# Designing a minibinder for a PPC domain protein

An arginine sits in a target loop between two aspartates, offering a binder positive and negative charge close together. The target is a bacterial PPC domain-containing DNA-binding protein, and the binder has 94 residues. All structures and binding effects here are computed; none is measured.

Target sequence: MKIQQLADVEGRRSFAMVCDRGDDPVEALAAAAKRFDLSGASLTGIGAFSGVTLGFFDRIRRDYARRVIRERVEVVSLVGNVALDAGEPRVHAHVVVARYDGSALGGHLLGGTVDPTLEIMIVESPATLRRRIDPATGLALLDIDWAGS

Starting binder: GLEENKEVVRELFREDDFYELRVFANDLFLDAEEIEDEEERKEALEELKELFDFALEKADEWFEKNPDPNSDDYFQYAYAVSRVKKLKESYYLQ

Here is the predicted structure of the unmutated complex.
Amino acid sequence: MKIQQLADVEGRRSFAMVCDRGDDPVEALAAAAKRFDLSGASLTGIGAFSGVTLGFFDRIRRDYARRVIRERVEVVSLVGNVALDAGEPRVHAHVVVARYDGSALGGHLLGGTVDPTLEIMIVESPATLRRRIDPATGLALLDIDWAGS
Amino acid sequence: GLEENKEVVRELFREDDFYELRVFANDLFLDAEEIEDEEERKEALEELKELFDFALEKADEWFEKNPDPNSDDYFQYAYAVSRVKKLKESYYLQ
């Protein structure tokens, strides 16, 4: 993957990231978040995969049901964020992918294989974002403190 | 073959070209996974395991040079090493 800082406006940075053929987008985003010490960011992207694993949270198992797609698909959207989970950057993203016939599938992005490219914009949050384990689901959910109105 | 691919790995470490090391590893793994014949695919992946072990040995040797952890070379090195380790592990889970 290649990543370039595009701007730093009053401590709020933005980046363009390009994943190469064979890159895993979750791994690449985690590496970028660590490299630039991102403690909060929003993510958007487009591109293509030759394989992707989608998740759908199963409340009974308290885990993701998995769907593996082993074909070339268009990444119509990648949307997500970076937040700290126990002090470490954690990427949480969903995708919509489209097959050759135009049918689309979406879900939680568990992993994928970029082919030939994935283009991601990263916009740093002006404040740290944090996750906390939710006892009811076992998921690390965004923990937003209220700001005084 | 394996010996030719080892020579490519040696050259990439000689040139500190860790971006290309990662791309090379990705391409080799994907090309092996695309082999239709199951036995042929397993043999190719086993050969890649040996190549990736060799690459990780060269990575340890490179690290002994005490690289600057804030350099772009170190970032590309660390990412490439992590990628090679993950590719190596992925076919043990099959």

## Candidate 1

Problem. Binder R83, in helix 4, forms a salt bridge with target E27 and hydrogen-bonds to the target's G22 backbone. Suppose R83K were present. Would predicted binding be poorer?

Solution. Yes, far poorer, so the starting design stays. No reliable pose emerges. Lysine keeps the charge but may be unable to span both partners.

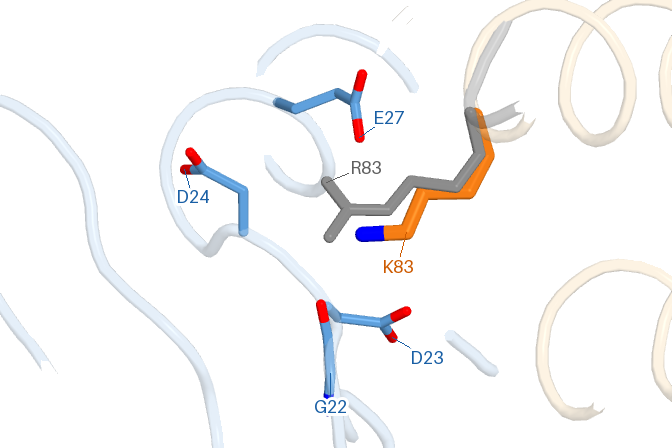
R83K, overlaid on the earlier pose near target G22 and E27, with the old side chain gray, the new one orange and target residues blue. The close-ups each come from a single predicted structure, whose polar contacts are dashed; the discussion ignores those that don't recur across predictions.

## Candidate 2

Problem. Binder R22, in helix 2, forms salt bridges with target D20 and D23. What verdict would you give R22K?

Solution. Favourable; predicted binding rises, and this becomes the best design so far. Lysine keeps the bridges and also rests against D23, suggesting a snugger fit.

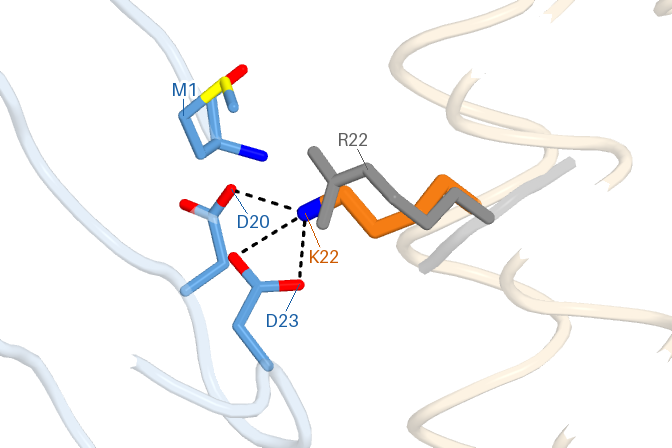
R22K beside target D20 and D23.

## Candidate 3

Problem. Binder K22 pairs with those aspartates, while E34, also in helix 2, pairs with target R21 but lies near the like-charged target D115. Is predicted binding lower or higher after K22L and E34W?

Solution. Much lower, with no dependable pose. Both changes replace a paired charge with a hydrophobic group, so either could be responsible.

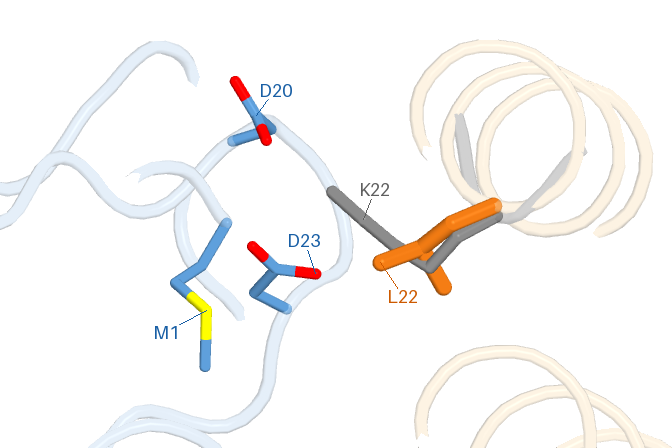
K22L, overlaid on the earlier pose near target D20 and D23.

## Candidate 4

Problem. In helix 2, binder Y19 lies against target M1, K2 and D20, hydrogen-bonding to D20. Binder D27 pairs with target R21. What is your call on Y19K with D27I: keep, cut or indifferent?

Solution. Cut; predicted binding worsens sharply and the pose is uncertain. Losing the ring, the acid or both may explain it.

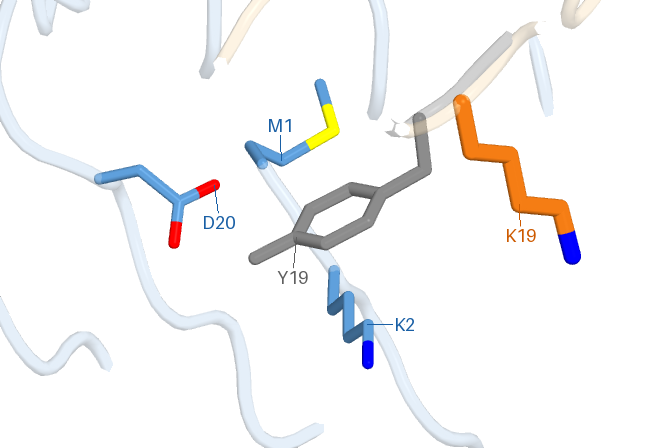
Y19K, overlaid on the earlier pose near target M1, K2 and D20.

## Candidate 5

Problem. Binder N26, in helix 2, touches target G22 and hydrogen-bonds to target D23 and the R21 backbone. Binder R83 holds target G22 and E27. Would N26S with R83Q make a poorer predicted binder?

Solution. Yes, much poorer, without a trustworthy pose. Serine may be too short and glutamine lacks the charge, but their effects cannot be separated.

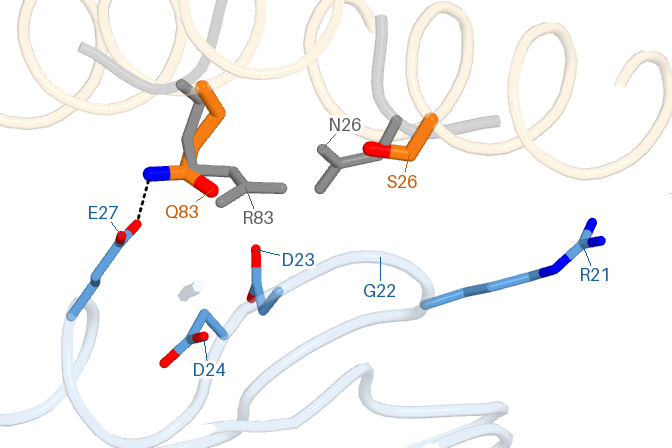
R83Q and N26S near target R21, G22, D23 and E27.

## Candidate 6

Problem. Binder Y19, N26 and D27 contact the target's D20–D23 loop, and binder K86, in helix 4, lies against target E27 in a salt bridge. What verdict would you give Y19H, N26Q, D27A and K86Y together?

Solution. Strongly unfavourable for predicted binding. The model finds no convincing placement, perhaps because so many polar contacts are disturbed at once.

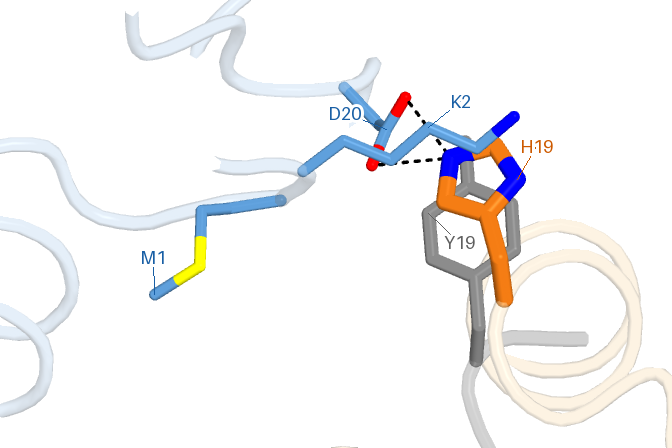
Y19H near target M1, K2 and D20.

## Candidate 7

Problem. Binder F75, in helix 4, rests against target M1, A31 and R35. Is predicted binding lower or higher after F75L?

Solution. Lower. Leucine touches only R35, so the larger ring seems necessary to cover this partly nonpolar patch.

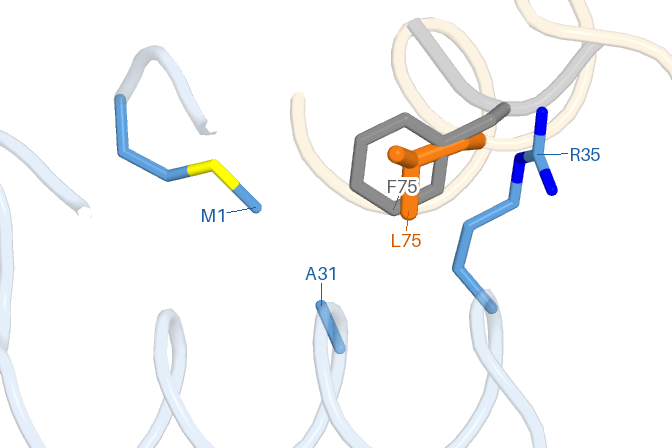
F75L near target M1, A31 and R35.

## Candidate 8

Problem. Binder E34 pairs with target R21, and binder R83 holds target G22 and E27. Would you keep or cut E34Q with R83K?

Solution. Cut; predicted binding worsens. Q34 only grazes R21, while K83 keeps the backbone hydrogen bond but misses E27. The lost salt bridges are a plausible cause. The contacts do not explain why the fall is milder than in candidate 1, which also lacked R22K.

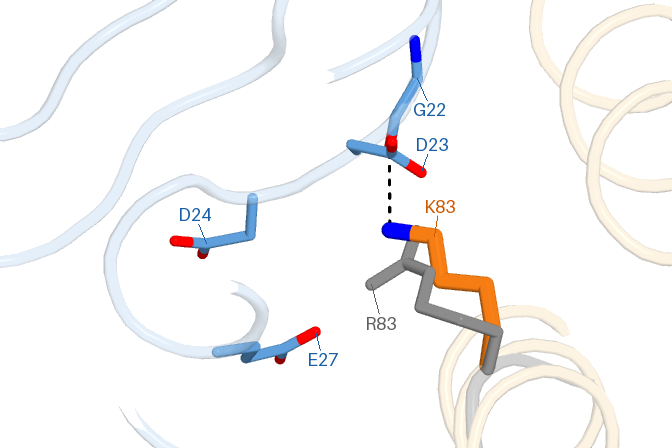
R83K near target G22 and E27.

## Candidate 9

Problem. Binder V23, in helix 2, just brushes target D20. Suppose V23I were present. Would predicted binding be poorer?

Solution. No, better, and the change is carried forward. Isoleucine settles against D20, its extra carbon probably filling a small gap.

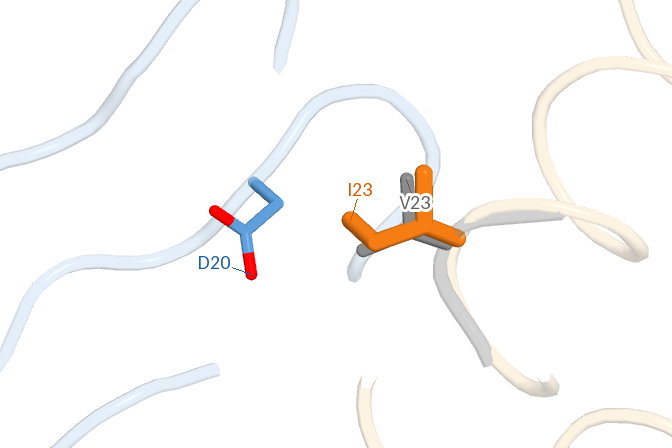
V23I beside target D20.

## Candidate 10

Problem. Binder E33 in helix 2 and L87 in helix 4 make no lasting target contact. What verdict would you give E33K with L87M?

Solution. Favourable; predicted binding rises, and both are kept. Neither new residue contacts the target steadily. Elsewhere, binder Q76 gains a hydrogen bond to the target's M1 backbone and binder Y79 meets target D23, while binder E34 loses its bridge to target R21. Any benefit appears indirect.

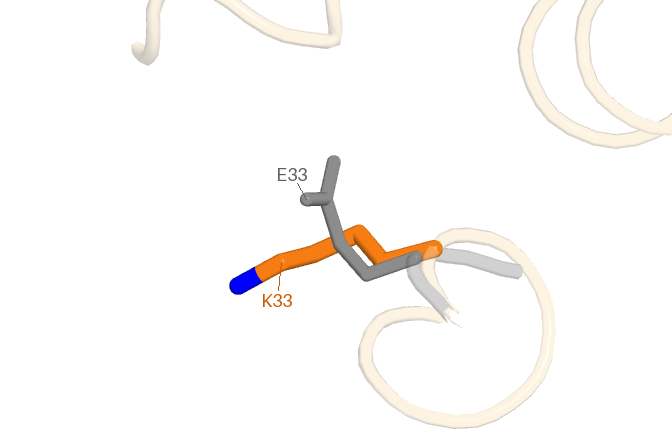
E33K, with no target residue close enough to draw.

## Candidate 11

Problem. Binder N5, in helix 1, has no stable contact with the target. Is predicted binding lower or higher after N5R?

Solution. Lower. Arginine makes no stable contact either, so the interface offers no explanation.

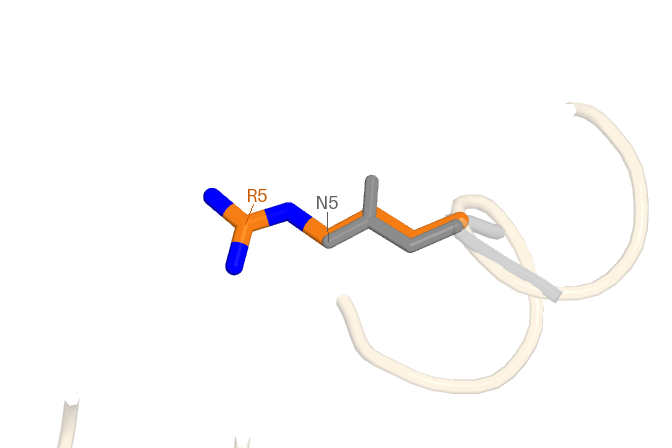
N5R, with no target residue close enough to draw.

## Candidate 12

Problem. Binder Y19 covers target M1, K2 and D20, and binder D31, in helix 2, pairs with target R21. What is your call on Y19R with D31E?

Solution. Cut; predicted binding drops steeply, leaving no reliable pose. Arginine may be repelled by K2, or the longer acid may fit R21 poorly.

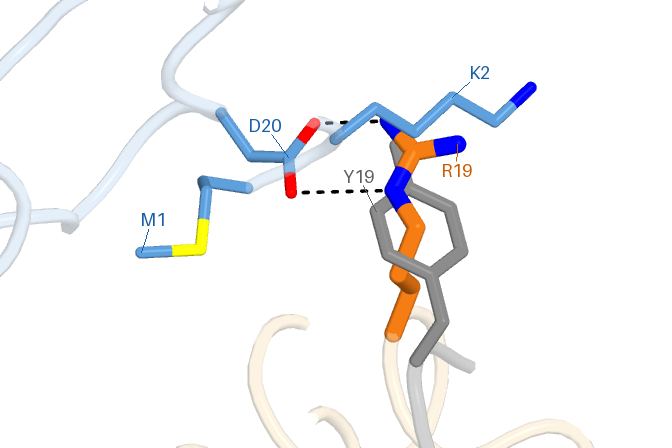
Y19R near target M1, K2 and D20.

## Candidate 13

Problem. Binder R14 (helix 1), Y77 (helix 4), N70 and S90 (both in loops) lack steady target contacts. Would R14E, N70K, Y77L and S90P together make a poorer predicted binder?

Solution. No, a better one, and all four carry forward. Only K70 engages the target, through a backbone hydrogen bond with R35, while binder Q76 loses its bond to target M1. The loop may sit more favourably, but no single change can take the credit.

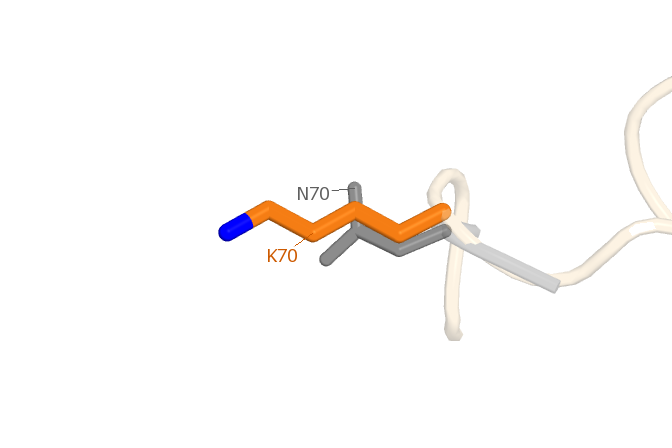
N70K, with no target residue close enough to draw.

## Candidate 14

Problem. Binder Y19 covers target M1, K2 and D20, and binder L30, in helix 2, lies against target R21 and T113. What verdict would you give Y19R with L30F?

Solution. Strongly unfavourable; predicted binding falls far. R19 forms a salt bridge with D20 but loses M1 and presses against the positive K2. F30 keeps T113 and trades R21 for target G22. Binder Q76 regains its bond to M1, but binder K70 and Y79 lose hydrogen bonds to target R35 and D23. Charge repulsion and altered packing may both contribute.

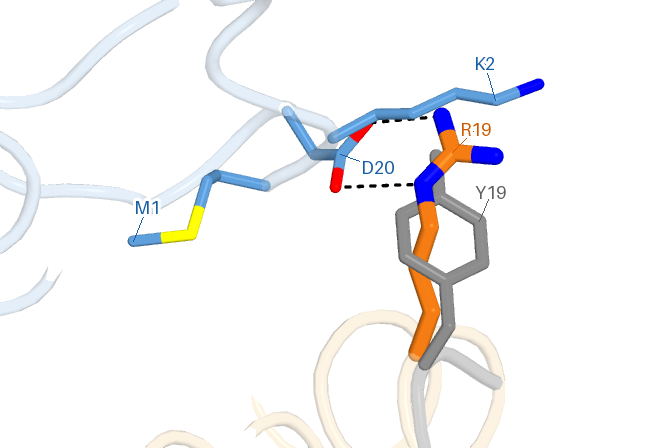
Y19R beside target M1, K2 and D20.

## Candidate 15

Problem. Binder R83 still links target E27 and the G22 backbone. Is predicted binding lower or higher after R83N?

Solution. Lower. Asparagine only skims target G22 and D23. Binder K86 picks up a salt bridge with E27, but binder K22 loses target D20, and binder N26 loses its hydrogen bonds to target R21 and D23. Arginine's reach probably helps seat the whole loop.

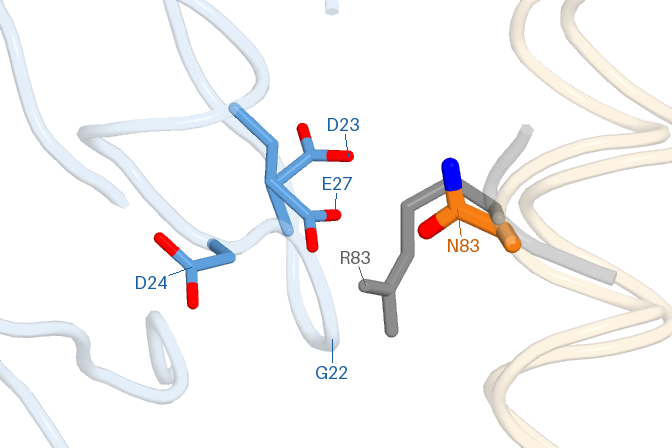
R83N near target G22, D23 and E27.

## What this target wants

Candidate 13 is the best overall, with a confidently modelled interface and far better predicted binding than the start. It carries R14E, R22K, V23I, E33K, N70K, Y77L, L87M and S90P.

Final binder: GLEENKEVVRELFEEDDFYELKIFANDLFLDAKEIEDEEERKEALEELKELFDFALEKADEWFEKNPDPKSDDYFQLAYAVSRVKKMKEPYYLQ

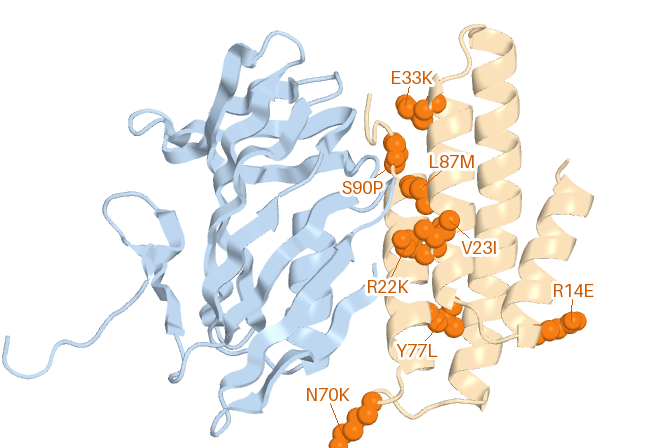
The final complex, with the target pale blue, the binder pale orange and side chains that differ from the start as orange spheres.

Along binder helix 2, the predictions favor matching the target loop's charges. Lysine at 22 meets target D20 and D23, while the acids at 27, 31 and 34 all pair with target R21 in the final model. Isoleucine at 23 fits against D20. Y19 offers a neutral ring and a hydrogen bond, N26 an amide for the loop, and L30 nonpolar contact with target R21 and T113. Y19, N26, L30 and the acids are changed only in combinations, so their individual importance is less certain.

Along helix 4, the predictions favor arginine at 83 for target G22 and E27, and phenylalanine at 75 for target M1, A31 and R35. Binder Y79 covers target M1, D23, A28 and A31, and binder D72 pairs with target R35, though neither is varied. The binder's backbone at K70 and Q94 adds hydrogen bonds to target R35 and R70, respectively.

The predictions argue against shortening the side chain at binder position 83 or shrinking the one at 75. More tentatively, they discourage a positive charge at 19, beside target K2, and removing the charges that face the target's D20–D23 loop.